Substitutions in a nanobody designed against an ANTAR domain protein

The target is an ANTAR domain-containing protein from Rhodobacterales.

Target sequence: MAKEEELIRLERELVDTRNAAVAMILGMAEGIVSSPAGREELASGFEAAAKDADQVTKRLATLVSLALRNGGRC

Starting nanobody, numbered sequentially along the chain: EVQLVESGGGLVQPGGSLRLSCAASGFTISTYDMAWFRQAPGKEREFVAESIAGGFTAYGASVVGRFTMSRDDSKNTVYLQMNSLRAEDTAVYYCAARSLLSISLEYDYWGQGTLVTVSS

Folding the sequences together gives this model.
Amino acid sequence: MAKEEELIRLERELVDTRNAAVAMILGMAEGIVSSPAGREELASGFEAAAKDADQVTKRLATLVSLALRNGGRC
Amino acid sequence: EVQLVESGGGLVQPGGSLRLSCAASGFTISTYDMAWFRQAPGKEREFVAESIAGGFTAYGASVVGRFTMSRDDSKNTVYLQMNSLRAEDTAVYYCAARSLLSISLEYDYWGQGTLVTVSS
Repeated sequence: MAKEEELIRLERELVDTRNAAVAMILGMAEGIVSSPAGREELASGFEAAAKDADQVTKRLATLVSLALRNGGRC
Repeated sequence: EVQLVESGGGLVQPGGSLRLSCAASGFTISTYDMAWFRQAPGKEREFVAESIAGGFTAYGASVVGRFTMSRDDSKNTVYLQMNSLRAEDTAVYYCAARSLLSISLEYDYWGQGTLVTVSS
């Protein structure tokens, strides 16, 4: 009960935190770009900036880029 | 033992529809990012769709507007509804899963695939 439920709770908190971070970044992006071309340029920029970063940073950049290419949302 | 088992593939005419299922066992999909990929003979594996745990769903450019991915956490299953199918959609479709706890950019688990053939 305690150990397994604690792990599941921590995983949910990590999911929520990751999603909140992505949503905040996308909210900022809406203030900067307003076109599909602008979103594509910004998405490519996130991927390029994370090229040599650790895997966590690369994954966040990938998620932001994916969201931007799919119309952006928070 | 972790398994992803795809089903629902088959032969369909252009313009037709198919619904693929991917049943997961050995882990709970609720905190996993779940994805569909496809691979046609002689081509590289192509991203089709991804459902982010607790978040958004995104699609590859070649399928947006025609395919819809969904998940049912209570059945530990994800689905891919494929509408307006074309010959170029012919491929083996794979389900993949990635944990937030993974330290790799690669997906942790892959299914064996289900074949979709779109032919007149």

All structures and binding outcomes here come from computation, and none from measurement.

Round 1 puts asparagine in place of the binder's Thr31 and leucine in place of its Tyr59, and we'd expect binding on par with the starting design's. Thr31, in CDR1, hydrogen-bonds to the target's Glu11 and rests against Glu11, Arg12 and Val15. Asparagine loses Arg12 and bonds to the backbone of Ile8 instead, perhaps an even trade. Position 59 keeps its backbone hydrogen bond to the target's Asn70. The starting design remains the current lead.

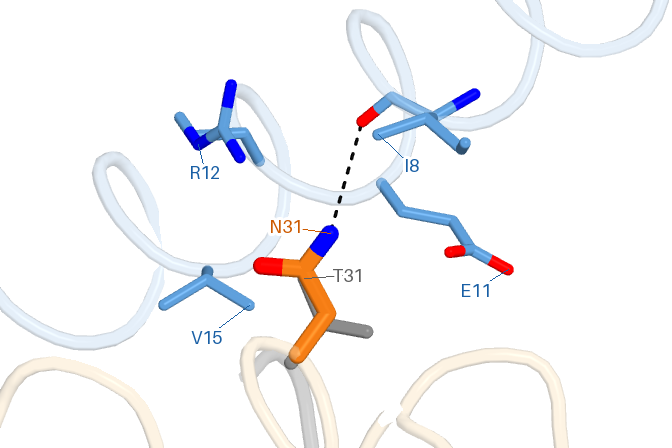
Asparagine in place of Thr31 near the target's Ile8, Glu11, Arg12 and Val15, with the old side chain gray, the new one orange and target residues blue. The close-ups each come from a single predicted structure, whose polar contacts are dashed; the description keeps to bonds found in a majority of the models.

In round 2, with only leucine in place of Tyr59, the binder is predicted to match the current lead's affinity. This CDR2 residue bonds to the target's Asn70 through its backbone, which leucine supplies equally well. Tyrosine stays.

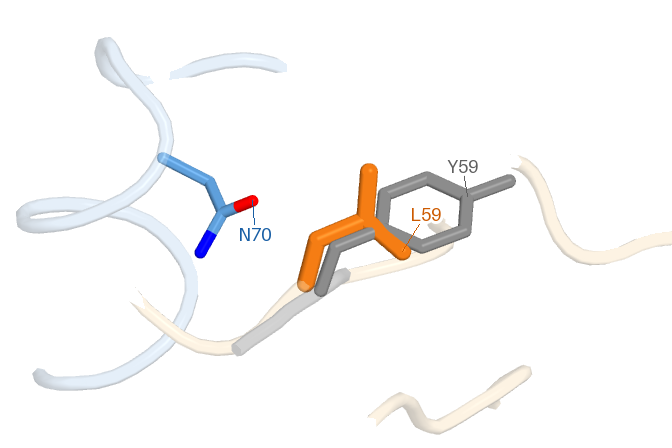
Leucine in place of Tyr59, beside the target's Asn70.

In round 3, tryptophan in place of Glu50 makes predicted binding far weaker. This CDR2 glutamate forms a salt bridge with the target's Arg59, which a bulky, neutral ring cannot reproduce. The variant has no reliable modelled pose, so its contacts are unknown. Glu50 is kept.

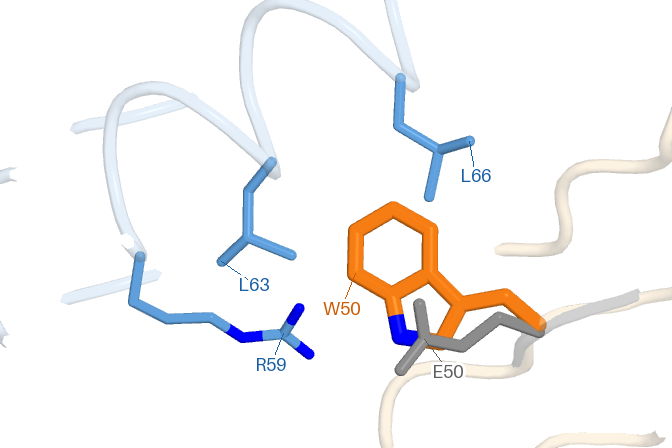
Tryptophan in place of Glu50, overlaid on the earlier design's pose, with the target's Arg59, Leu63 and Leu66.

With glutamine in place of Arg98 in round 4, computed affinity holds. The CDR3 arginine lies against the target's Arg59, bringing two positive charges together. Glutamine offers a hydrogen bond instead, but the binder's Thr31 loses touch with the target's Arg12, which may offset the benefit. The current lead stands.

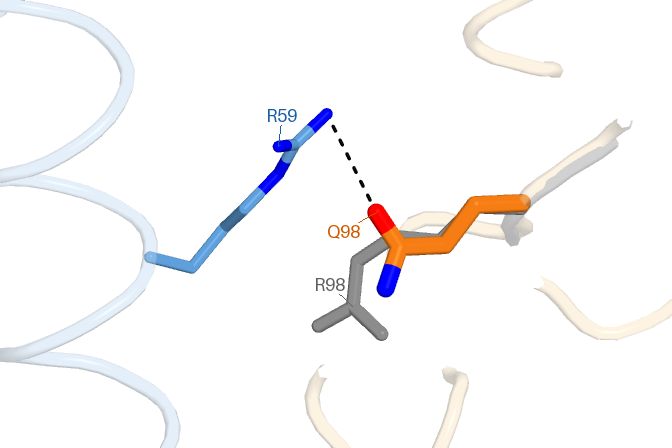
Glutamine in place of Arg98, beside the target's Arg59.

For round 5, histidine in place of Thr31, we'd expect weaker binding than the current lead's. Histidine touches only the target's Val15, giving up Glu11 and Arg12. Threonine and asparagine each make a hydrogen bond here, so a small polar side chain seems to fit better than a ring. Thr31 stays.

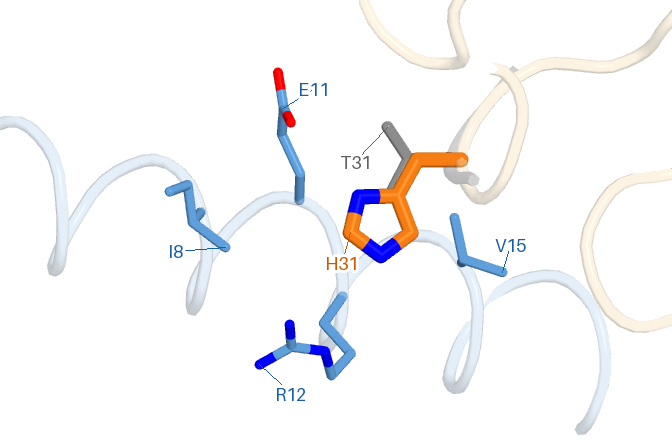
Histidine in place of Thr31, with the target's Ile8, Glu11, Arg12 and Val15.

Round 6 brings valine in place of Leu100 and aspartate in place of Leu105, both in CDR3, and the binder shows a predicted gain in affinity. Valine keeps the target's Leu14 and Val15 while trading Arg18 for Glu11. Aspartate leaves the target's Lys58 and Arg59 and only grazes Gln55, though its charge may suit that basic neighborhood. The backbone of the binder's Ala53 also gains a hydrogen bond to the target's Arg18. Neither substitution can be credited alone, and both enter the current lead.

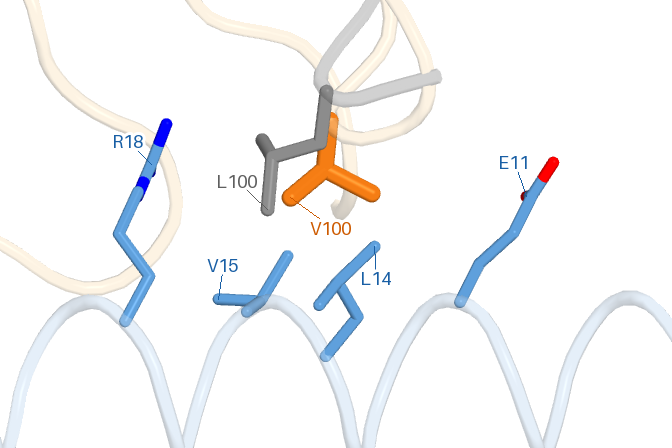
Valine in place of Leu100, with the target's Glu11, Leu14, Val15 and Arg18.

In round 7, glycine in place of Val100 weakens predicted binding. Valine's contacts with the target's Glu11, Leu14 and Val15 give way to a backbone hydrogen bond to Arg18. The binder's Leu101 picks up Leu14 and Val15, and its Asp105 pairs with Arg59, but its Ala53 and Arg98 lose packing. These rearrangements apparently cannot replace a hydrophobic side chain at 100, so valine remains.

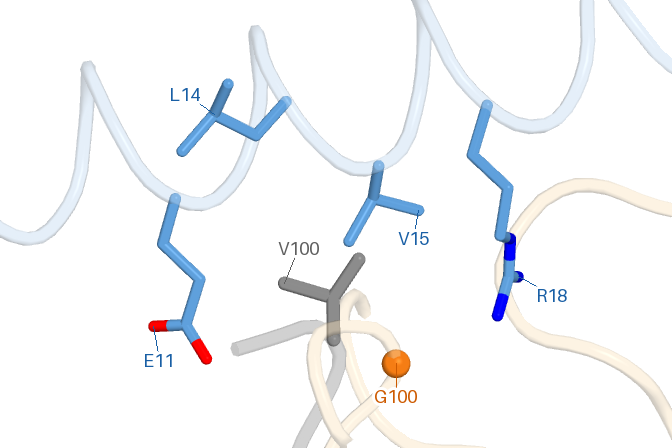
Glycine in place of Val100, with the target's Glu11, Leu14, Val15 and Arg18.

With alanine in place of Ile52 in round 8, modelled affinity decreases. This CDR2 isoleucine sits against the target's Leu63, whereas alanine only brushes Leu63 and Arg18. The shorter side chain probably leaves a gap, for which a new contact between the binder's Phe56 and the target's Val22 does not compensate. Ile52 is retained.

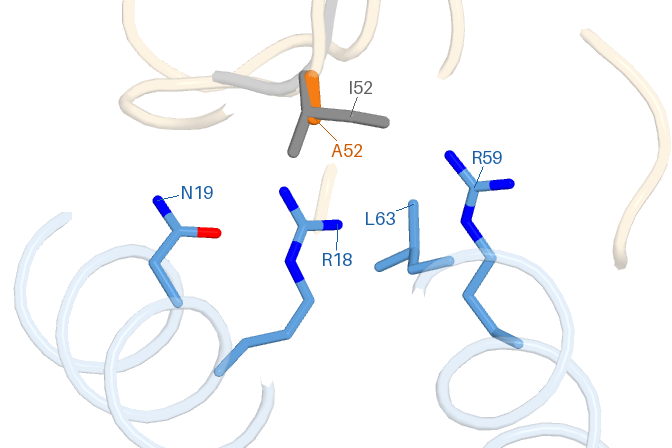
Alanine in place of Ile52, with the target's Arg18, Asn19, Arg59 and Leu63.

For round 9, leucine in place of Ala58 and leucine in place of Arg98, we'd expect stronger binding than the current lead's. Leu58, in CDR2, adds the target's Ala67 to alanine's contacts with Leu66 and Asn70. Leu98 still lies against the target's Arg59, now without the repulsion. The binder's Phe56 leaves the target's Leu66 and Ala67 and reaches Cys74, and its Ala53 loses the bond to Arg18. Either leucine could be responsible, although round 4 suggests that removing the charge is not enough alone. Both are carried forward.

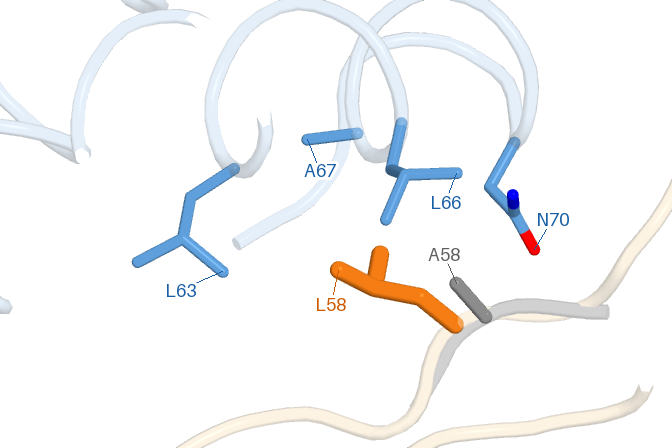
Leucine in place of Ala58, with the target's Leu63, Leu66, Ala67 and Asn70.

After round 10 puts histidine in place of Leu98, the binder is predicted to lose affinity relative to the current lead. Both residues touch the target's Arg59, but with histidine the binder's Ile52 loses the target's Leu63. The rigid ring may disturb the surrounding fit. Leu98 stays.

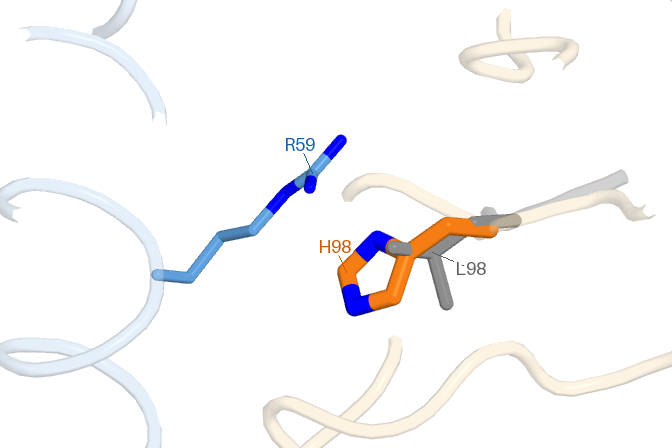
Histidine in place of Leu98, beside the target's Arg59.

In round 11, glutamate in place of Tyr59 makes computed binding far weaker. The backbone hydrogen bond to the target's Asn70 survives, so the contacts do not explain the drop. Since leucine is tolerated in round 2, the negative charge may be the problem. Tyrosine is kept.

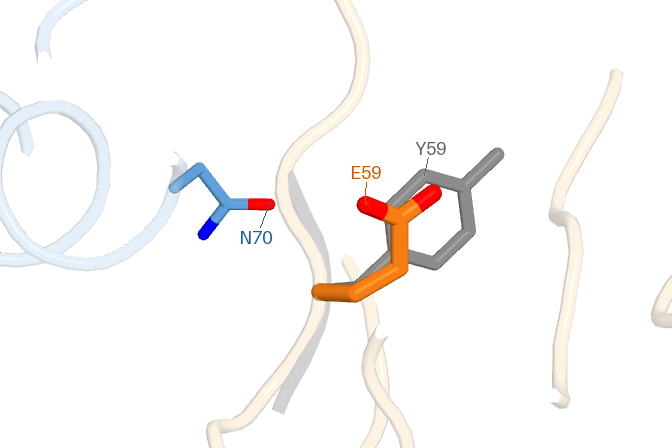
Glutamate in place of Tyr59, beside the target's Asn70.

With valine in place of Phe56 in round 12, predicted affinity increases. This CDR2 phenylalanine touches the target's Val22 and Cys74, and valine keeps only Cys74. The contacts offer no clear explanation, though a smaller side chain may sit more easily beside the target's terminal loop. Valine joins the current lead.

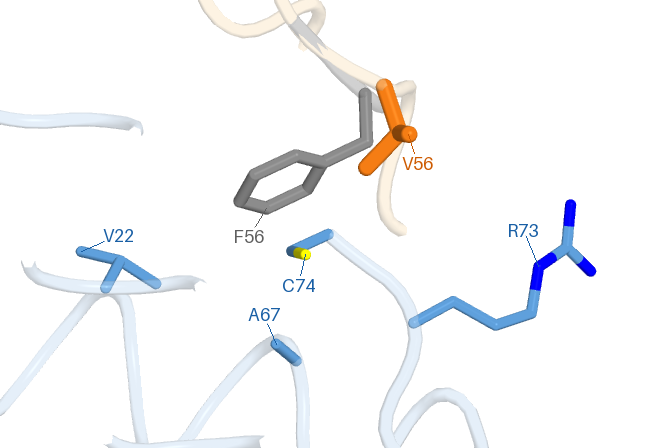
Valine in place of Phe56, with the target's Val22, Ala67, Arg73 and Cys74.

For round 13, proline in place of Ile103, we'd expect binding about equal to the current lead's. This CDR3 isoleucine just grazes the target's Gln55, while proline settles against the target's Val56 and Arg59. The binder's Asp105 gains a backbone hydrogen bond to Gln55 and a salt bridge to Lys58, but its Thr31 loses the bond to Glu11. The changes appear to cancel, and Ile103 stays.

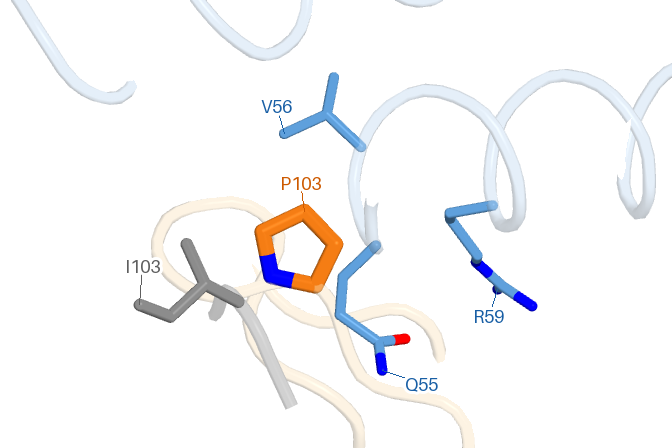
Proline in place of Ile103, with the target's Gln55, Val56 and Arg59.

After round 14 puts glutamine in place of Tyr107, the binder shows a predicted loss of affinity. This CDR3 tyrosine scarcely reaches the target's Arg59, and glutamine makes no lasting contact. Elsewhere, the binder's Gly54 loses a backbone hydrogen bond to the target's Asn19, Leu98 loses Arg59 and Leu101 trades Glu11 for Leu14, while Val100 gains Arg18. Such scattered effects suggest that tyrosine supports the loop's shape, and it is retained.

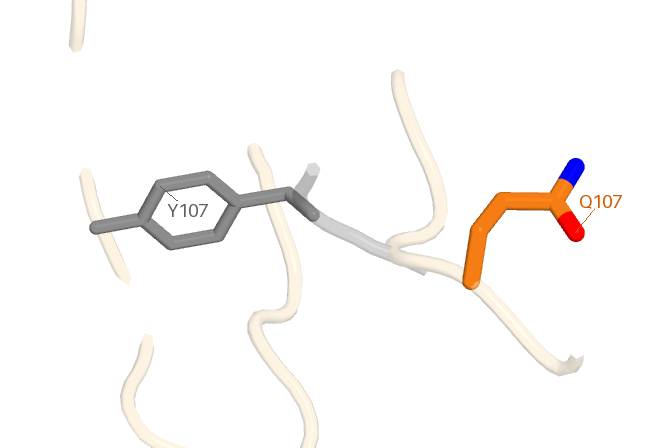
Glutamine in place of Tyr107, with the old binder overlaid on the new pose and no target residue near enough to draw.

In round 15, leucine in place of Asp33 makes predicted binding far weaker. This CDR1 aspartate forms salt bridges with both Arg18 and Arg59 of the target. Leucine can make neither, the likely cause of the drop, and no dependable pose emerges for it. Asp33 stays.

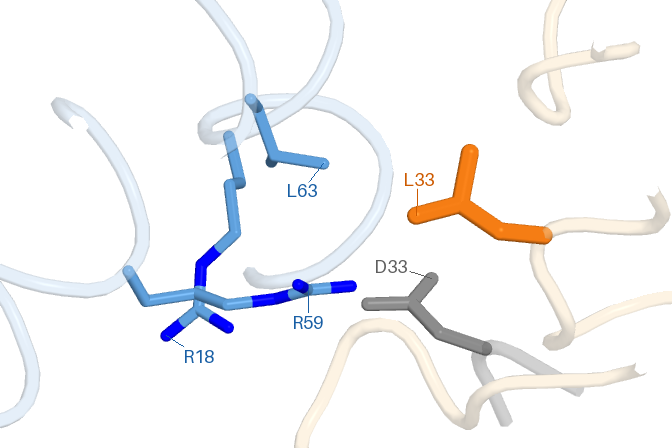
Leucine in place of Asp33, with the target's Arg18, Arg59 and Leu63.

With tyrosine in place of Leu58 in round 16, modelled affinity rises. Tyrosine preserves leucine's contacts with the target's Leu66, Ala67 and Asn70 and adds a hydrogen bond to the backbone of Arg73. A ring that packs and carries a polar tip seems well suited to this spot, where helix gives way to loop. Tyr58 enters the current lead.

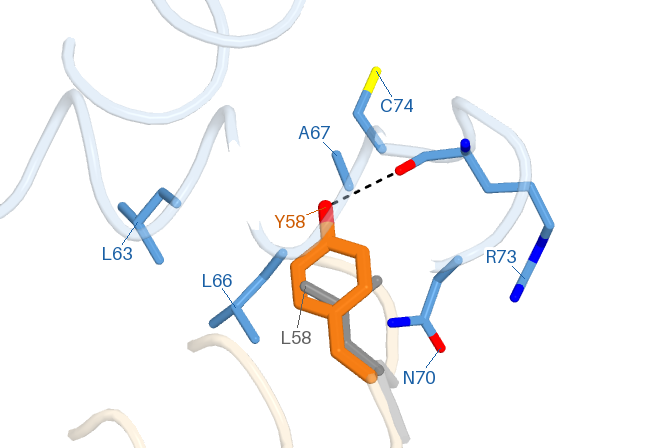
Tyrosine in place of Leu58, with the target's Leu66, Ala67, Asn70 and Arg73.

For round 17, tryptophan in place of Glu50 and asparagine in place of Ile103, we'd expect far weaker binding than the current lead's. Tryptophan lies against the target's Thr62, Leu63 and Leu66, but the salt bridge to Arg59 is gone. Asparagine only brushes the target's Gln55 and Arg59. The backbone of the binder's Ser102 gains a bond to Arg59, while its Thr31 loses Val15 and its Tyr59 loses Asn70. Round 3 points to tryptophan as the likely cause. Neither substitution is kept.

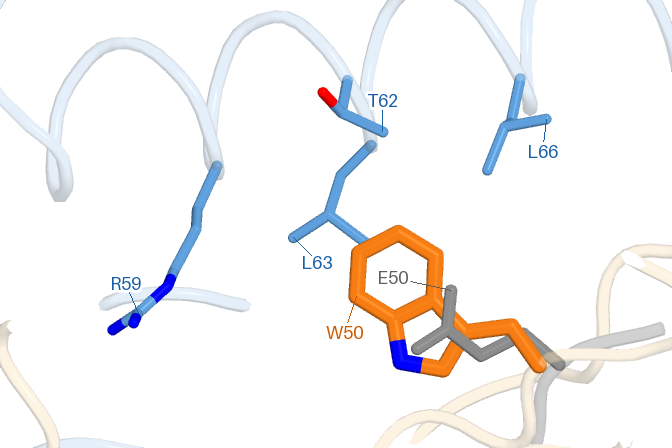
Tryptophan in place of Glu50, with the target's Arg59, Thr62, Leu63 and Leu66.

The best design overall comes from round 16 and carries Val56, Tyr58, Leu98, Val100 and Asp105. It is predicted to bind far better than the starting nanobody, with a confidently modelled interface.

Final sequence: EVQLVESGGGLVQPGGSLRLSCAASGFTISTYDMAWFRQAPGKEREFVAESIAGGVTYYGASVVGRFTMSRDDSKNTVYLQMNSLRAEDTAVYYCAALSVLSISDEYDYWGQGTLVTVSS

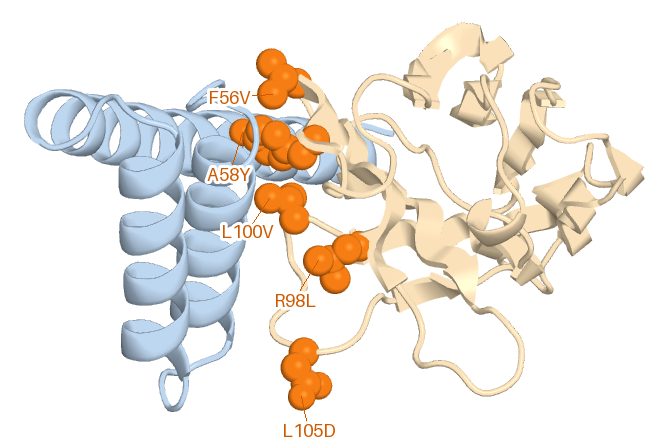
The final complex, with the target pale blue, the binder pale orange and side chains that differ from the start as orange spheres.

Against this target, the predictions favor keeping the binder's acidic Asp33 and Glu50 opposite the target's Arg18 and Arg59. Around them, they favor hydrophobic side chains on the binder: isoleucine at 52 against Leu63, leucine at 98 against Arg59, and valine at 100 against Leu14 and Val15. Toward the target's C-terminus, the binder does best with a compact valine at 56 and tyrosine at 58. A small hydrogen-bonding residue suits binder position 31, and Tyr107 is worth keeping despite its slight contact. Asp105 accompanies a predicted gain but is never tested alone.

The predictions argue against hydrophobic replacements for Asp33 or Glu50, cutting binder positions 52 and 100 down to the smallest residues, histidine at 31 or 98, and glutamate at 59.